The target is a putative restriction endonuclease domain-containing protein.

Target sequence: MSAVSEDELGDEPPYRWPIPPAEGWTADDLDRIPGLPPHTELIDGSLVFMSAQTRFHSRMMRLLDNALLAQAPAHLDVDREMAVRLDQKNRPEPDIVVFPAEAVTGPNQTWYRPEDIVLAVEVVSADSRERDREVKPRKYAAAGVPHFWRVEQDGDQGLPVVYVYELDPATMVYGLTGIFHDRLKVTVPFEIDIDLTAINSGRRSTS

Starting binder sequence: MLRLTIIDSNEPEYEIIDLPFALEDERASDILNREFDEFKRYARKRNQIVEIIIKWEDGAYNVYLITSSREINYIFREIQ

The two are predicted to dock like this:
């Protein structure tokens, strides 16, 4: 009978595989290409997307998004999974961005300019390729994004390590300024103090 | 006409298949959908994430399916 009945309930819709124009794709094209998977990125003219994310990724995004928003001064806002249009061939989607509240143009906004990004955060899974650890940070730096965090999973126990970078504006290259295991405490881009061990809490305590 | 070249990191030799249709034909997407479904099953059994890259490179349409343990490149080239 139906070979895929129960699988349809759990599966993503079939993709229509996009065919590029002769010149390749540009960042301006992404919003007009029908049927692109959610969270599709453009990296050096290539469309890139992932089939799934890990629980570590999901919990780190929740922890950091909530903490950053709670601690940000009133003129800064925080979003998850919003694209940044770096140039014609590059439109990545950082896991978390911090930006001035005035950069918001409305609820239908699909991307931010790199000039508006104060901090970009990438949660890199244990399975991630060198591209996610090397290529994307270089593109954020070249575009002038002043603060960048790379989050890694430290070992099998699901604890994070956060690598904190600051842009050297003379070279347009990131310099590592801190590595944090249990507590992420920095003063730029604003006063931030996050208990990273909270990622392992199964639910909130009642007091 | 299309020439499909399949380069699988887990196979010692390339596979080459000539197809009697153009890239815009839905049969090209049907092939890719089947290959993607199989690759997702491969990755799921190994708790691996699948990265998909689609690009136009050197006059050919390239689809990469990538996990930490396997990479398959599907290269569709128009031929005379």
């Amino acid at each position: 009978m139906s070979a895929v009945s129960e699988d349809e309930l759990g599966d993503e819709p079939p993709y229509r595989w996009p065919i590029p124009p002769a010149e390749g794709w540009t960042a301006d094209d992404l919003d007009r290409i029908p049927g692109l998977p959610p969270h599709t990125e453009l990296i050096d003219g290539s469309l890139v997307f992932m089939s799934a994310q890990t629980r570590f990724h999901s919990r780190m995004m929740r922890l950091l998004d909530n903490a950053l928003l709670a601690q940000a001064p009133a003129h800064l806002d925080v979003d998850r999974e919003m694209a940044v249009r770096l140039d014609q061939k590059n439109r990545p989607e950082p896991d978390i961005v911090v930006f001035p509240a005035e950069a918001v143009t409305g609820p239908n906004q699909t991307w931010y300019r790199p000039e508006d990004i104060v901090l970009a955060v990438e949660v890199v899974s244990a399975d991630s390729r060198e591209r996610d650890r090397e290529v994307k940070p270089r593109k954020y730096a070249a575009a002038g994004v002043p603060h960048f965090w790379r989050v890694e999973q430290d070992g099998d126990q699901g604890l994070p390590v956060v690598y904190v970078y600051e842009l050297d504006p003379a070279t347009m290259v990131y310099g590592l300024t801190g590595i944090f295991h249990d507590r992420l405490k920095v003063t730029v881009p604003f006063e931030i103090d996050i208990d990273l061990t909270a990622i392992n809490s199964g639910r909130r305590s009642t007091s | 006409m299309l020439r499909l070249t399949i380069i699988d990191s887990n196979e010692p030799e390339y596979e080459i298949i000539d197809l009697p249709f153009a890239l815009e034909d839905e049969r090209a997407s049907d092939i890719l959908n089947r290959e993607f479904d199989e690759f997702k099953r491969y990755a799921r059994k190994r708790n691996q994430i699948v990265e998909i890259i689609i690009k136009w490179e050197d006059g050919a349409y390239n689809v990469y399916l990538i996990t930490s343990s396997r990479e398959i490149n599907y290269i569709f080239r128009e031929i005379q």

All structures and binding outcomes here are predictions, with no experimental measurements behind them.

## Round 1: E51Q and I53V

The variant carrying E51Q and I53V is assessed for binding, and the prediction is rough parity with its parent, the best design so far. On binder strand 3, E51 forms salt bridges with target R129 and R131 but lies near the like-charged target D132. Neutral glutamine gives up the bridges and hydrogen-bonds to D132, so lost attraction and relieved repulsion may cancel. Valine at 53 touches target V48, as isoleucine does. The starting design remains the parent.

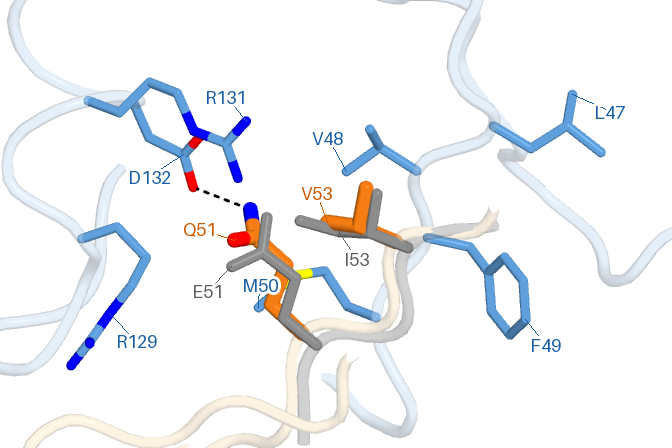
E51Q and I53V, with old side chains in gray, new ones in orange, and target residues including V48, R129, R131 and D132 in blue. Dashes in these pictures mark polar contacts in a single prediction; the discussion ignores those that don't recur across predictions.

## Round 2: A28V

After A28V, the predicted affinity for the target is higher. Neither alanine nor valine at this position in binder helix 1 makes steady contact with the target, and elsewhere binder E51 loses its salt bridge to target R131. The contacts do not explain the gain, though the larger side chain might improve the binder's own packing. A28V is carried forward.

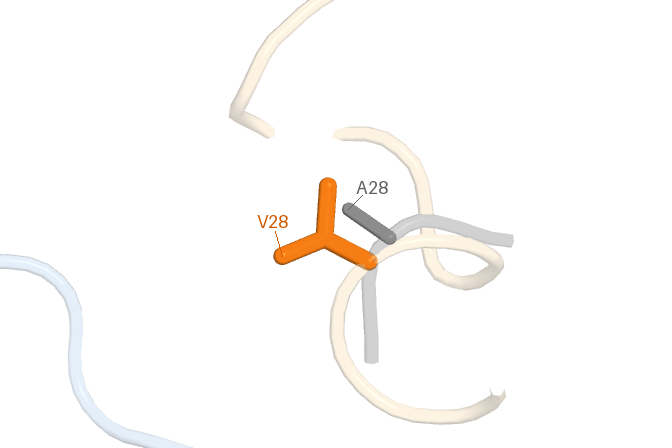
A28V, with no target residue close enough to be drawn.

## Round 3: L32I

Modelled in complex with the target, the L32I variant appears to be a far weaker binder. Both side chains reach from binder helix 1 to target W17, while binder V50 and I52 lose their packing against target S51 and M50, respectively. Isoleucine branches at the beta carbon, next to the backbone, and may fit this helical site poorly despite being just as hydrophobic. The parent keeps L32.

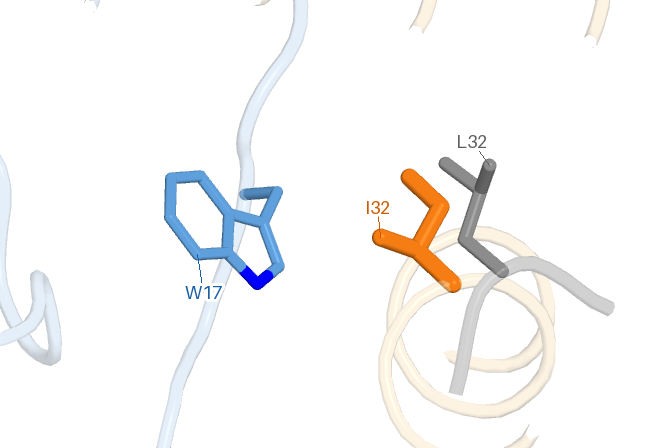
L32I beside target W17.

## Round 4: F36Y and V50I

For F36Y with V50I, computed binding comes out about level with the parent. In binder helix 1, tyrosine preserves the aromatic contact with target W17. At loop position 50, isoleucine retains both the backbone hydrogen bonding and the packing with target S51. Binder I52 loses touch with target M50, but these conservative substitutions seem tolerated together. Neither is retained.

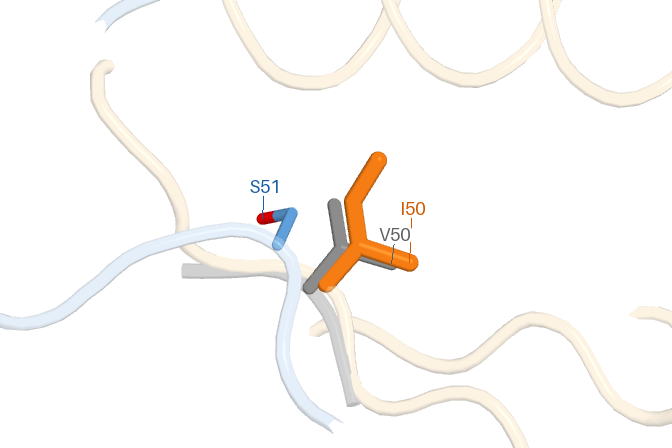
V50I beside target S51.

## Round 5: S29I and V50L

With S29I and V50L, the expected affinity is lower. S29 in binder helix 1 hydrogen-bonds to the backbone of target W17; isoleucine has no hydroxyl and rests against target R16 instead. Binder N33 also loses its bond to the backbone of target Y15, while leucine at 50 keeps the contacts with target S51. The lost hydrogen bonds may matter, but this round cannot separate the substitutions. The parent is unchanged.

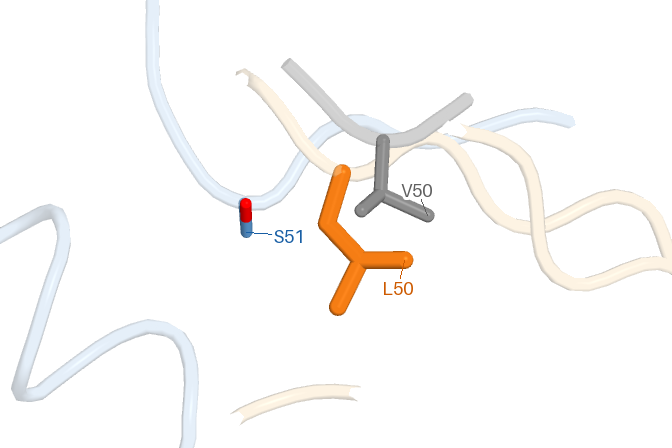
V50L beside target S51.

## Round 6: I49L

The modelled I49L variant seems to bind about as well as the parent. From a binder loop, I49 lies against target M50, A52, Q53 and T54. Leucine drops Q53 but reaches target D127, adding a hydrogen bond from its own backbone. A similarly sized aliphatic side chain apparently serves much the same purpose here. I49 stays.

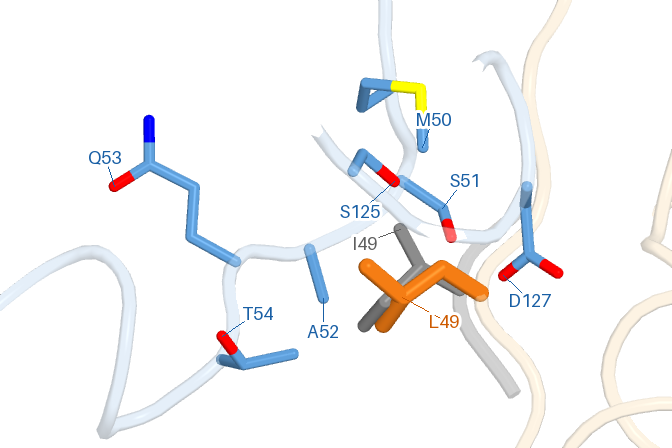
I49L among target residues including M50, A52, Q53, T54 and D127.

## Round 7: N33V

When N33V is assessed for binding, the prediction is a loss relative to the parent. N33, in binder helix 1, touches target P14 and Y15 and hydrogen-bonds to the Y15 backbone and to target W17. Valine only grazes Y15 and W17, and its side chain cannot form hydrogen bonds. The amide probably helps anchor the helix to this target loop, and the parent keeps it.

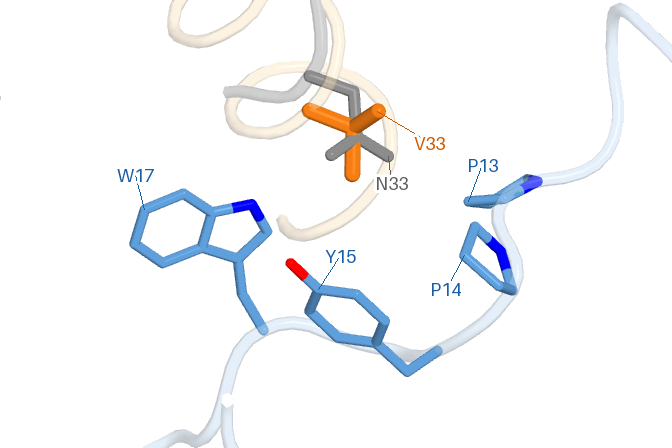
N33V with target P13, P14, Y15 and W17.

## Round 8: V50L

After V50L alone, predicted affinity falls. Leucine keeps the backbone-to-backbone bond with target S51 but loses another hydrogen bond to that residue, and binder I52 parts from target M50. Neither change is a sufficient explanation: the bond survives in round 5, and the M50 contact disappears harmlessly in round 4. This loop position may prefer beta-branched valine or isoleucine, which favor an extended backbone. V50 stays.

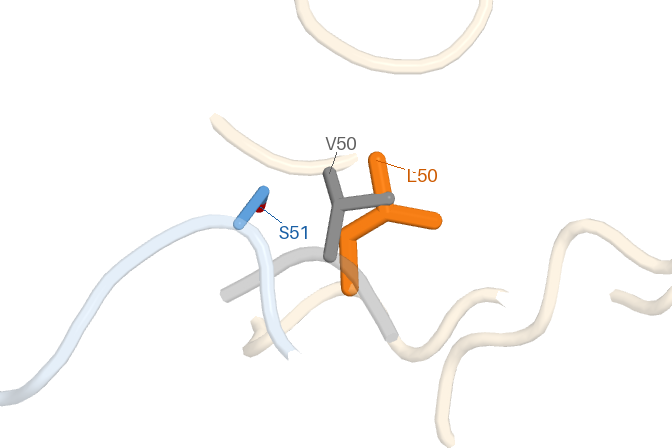
V50L with target S51.

## Round 9: E24I

In the modelled complex, the E24I variant looks little different as a binder. E24 sits in a binder loop and only brushes target I19. With isoleucine, the residue hydrogen-bonds to target R16 through its backbone. The side chain itself seems to contribute little, and the substitution is not carried forward.

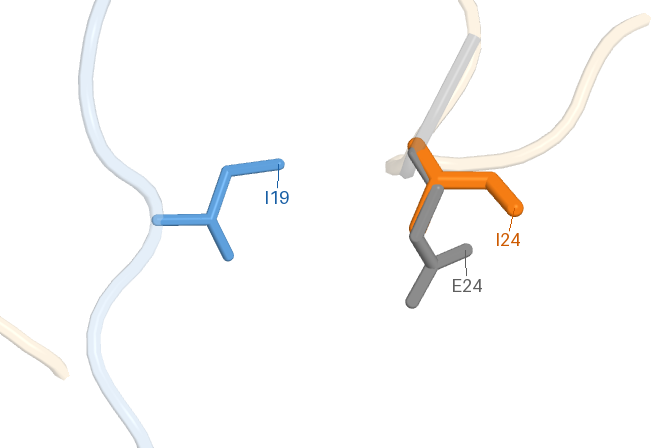
E24I near target I19.

## Round 10: I54W

For I54W, the computed result is a large loss of binding relative to the parent. On binder strand 3, I54 nestles among target W17, P18 and W25, with its backbone bonded to that of target L47. Tryptophan keeps these interactions and adds packing with target P37, L47 and F49. However, binder I49 and V50 lose packing against target M50 and S51, respectively. The bulky ring may shift the strand's fit, so added contacts need not help. I54 stays.

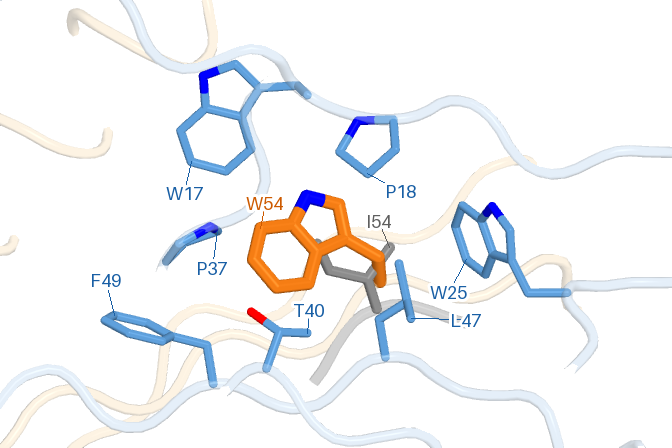
I54W among target residues including W17, P18, W25, P37, L47 and F49.

## Round 11: E24I and V50L

With E24I and V50L together, the expected affinity drops. Binder position 24 remains at the fringe of target I19, and leucine at 50 keeps the interactions with target S51. Binder I52 and S68 lose contact with target M50 and D127, respectively. Since E24I alone is about neutral and V50L alone is unfavorable, the leucine is the likelier cause. The parent stands.

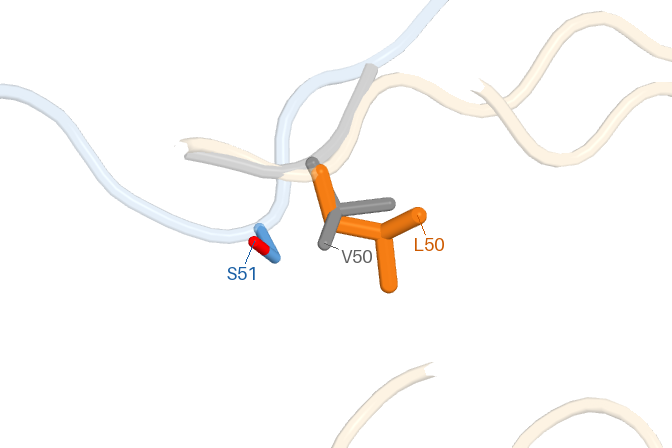
V50L next to target S51.

## Round 12: I54L and Y61L

The variant with I54L and Y61L, modelled on the target, appears to bind far more weakly. Leucine at 54 keeps the same target partners as isoleucine. On binder strand 4, Y61 lies along target P18, I19 and P20 and hydrogen-bonds to the P18 backbone, whereas leucine reaches only P20. Reduced coverage of this loop, altered shape at 54, or both could be responsible. Neither substitution is kept.

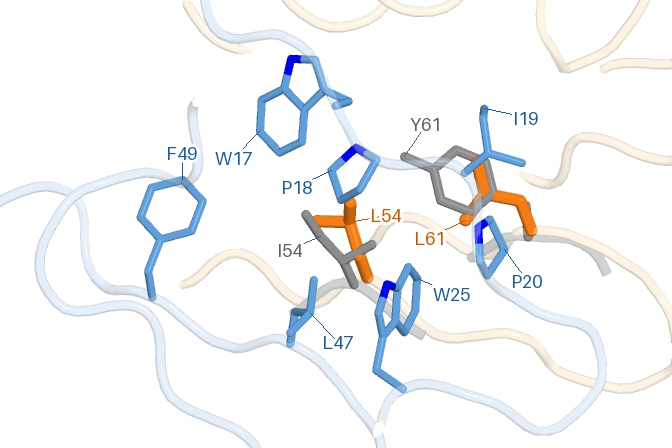
I54L and Y61L with target residues including W17, P18, I19, P20 and W25.

## Round 13: E51K and I52V

Binding is assessed for E51K with I52V, and the prediction is a gain over the parent. On binder strand 3, lysine replaces the repulsion from target D132 with a salt bridge, while still lying against target V48 and M50. The smaller valine at 52 gives up target M50 and S51 but keeps W17, F49 and the backbone bond to F49. The charge reversal is a plausible source of the gain, although it is not tested alone. Both substitutions enter the parent.

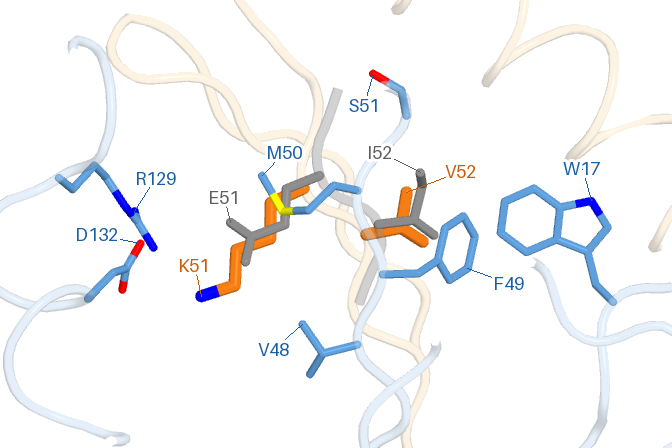
E51K and I52V with target residues including W17, V48, F49, M50 and D132.

## Round 14: V63M

After V63M, the computed affinity is lower. Either side chain reaches target W17 from binder strand 4. With methionine, binder N33 and F36 gain packing, but binder S29 loses its bond to the W17 backbone and binder I54 loses target P18. The longer side chain may disturb the fit around W17. The parent keeps V63.

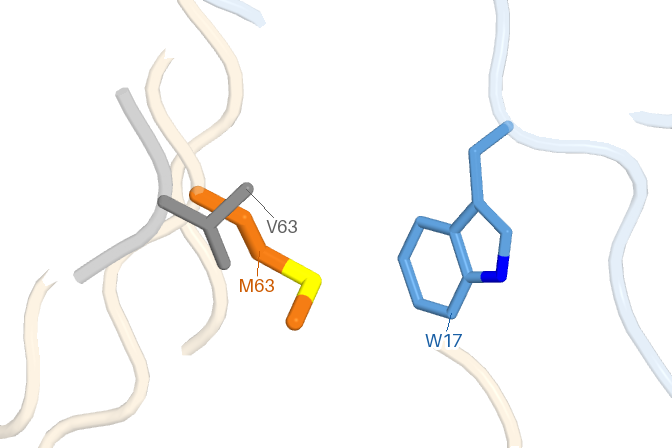
V63M beside target W17.

## Round 15: Y61M

Modelled with the target, the Y61M variant seems a stronger binder. Methionine gives up tyrosine's hydrogen bond and packing with target P18 but holds I19 and P20. Binder E24, I54 and W56 gain contacts with target I19, P20 and P21, respectively. A flexible hydrophobic chain may let this proline-rich loop settle against the binder, and unlike the leucine of round 12, it still reaches I19. Y61M is carried forward.

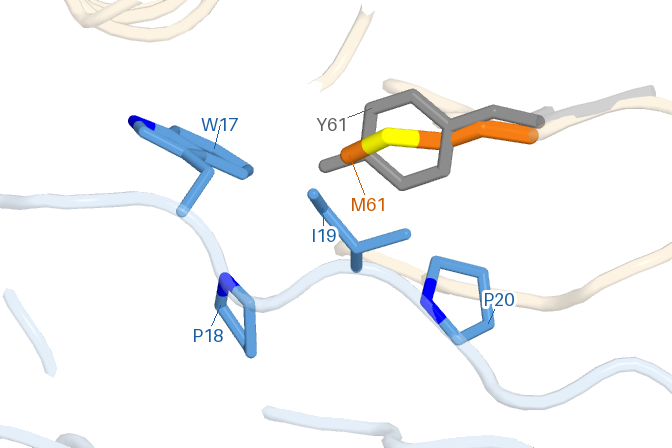
Y61M with target W17, P18, I19 and P20.

## Round 16: I49W

For I49W, predicted binding falls short of the parent's. Tryptophan keeps target M50, touches target S125 and D127, and hydrogen-bonds to S125. In exchange it leaves target A52, Q53 and T54 and loses the backbone bond to D127, while binder V50 loses a hydrogen bond to target S51. The ring is probably too large for the niche that isoleucine and leucine occupy. I49 stays.

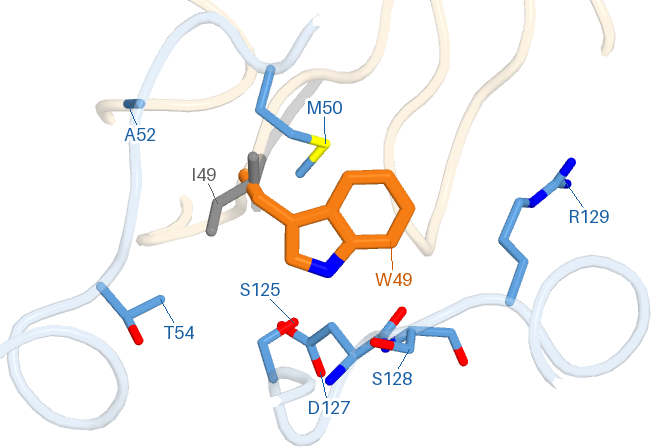
I49W with target residues including M50, A52, T54, S125 and D127.

## What the predictions favor

The best design is the round 15 variant, which carries A28V, E51K, I52V and Y61M. It is predicted to bind far better than the start, and its interface is modelled with confidence.

Final binder sequence: MLRLTIIDSNEPEYEIIDLPFALEDERVSDILNREFDEFKRYARKRNQIVKVIIKWEDGAMNVYLITSSREINYIFREIQ

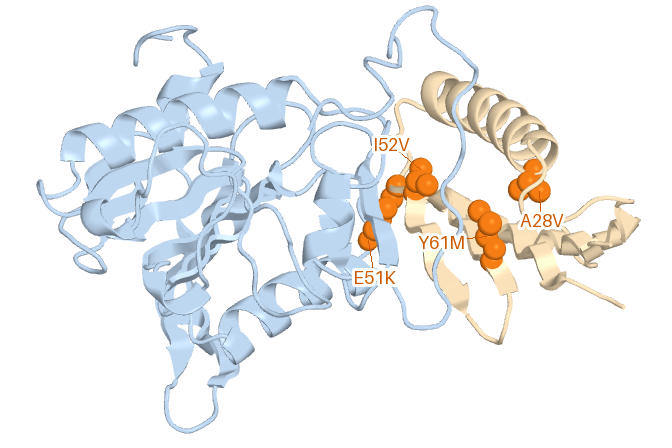
The final complex, with the target in pale blue, the binder in pale orange, and side chains that differ from the start as orange spheres.

The predictions favor a binder whose backbone at positions 50, 52 and 54 pairs with target S51, F49 and L47. Compact, beta-branched side chains suit these positions. Alongside them, binder position 49 takes isoleucine or leucine, and lysine at 51, favored together with valine at 52, meets target D132.

Target W17 is the hydrophobic center, surrounded by binder L32, F36, V52, I54 and V63, with polar S29 and N33 supplying hydrogen bonds. Methionine is favored at binder position 61, against target I19 and P20, and valine at 28 helps without steady target contact.

The predictions argue against tryptophan at binder position 49 or 54, methionine at 63, leucine at 50, isoleucine at 32, valine at 33, and leucines at 54 and 61 together. At this interface, side-chain shape appears to matter more than added hydrophobic bulk.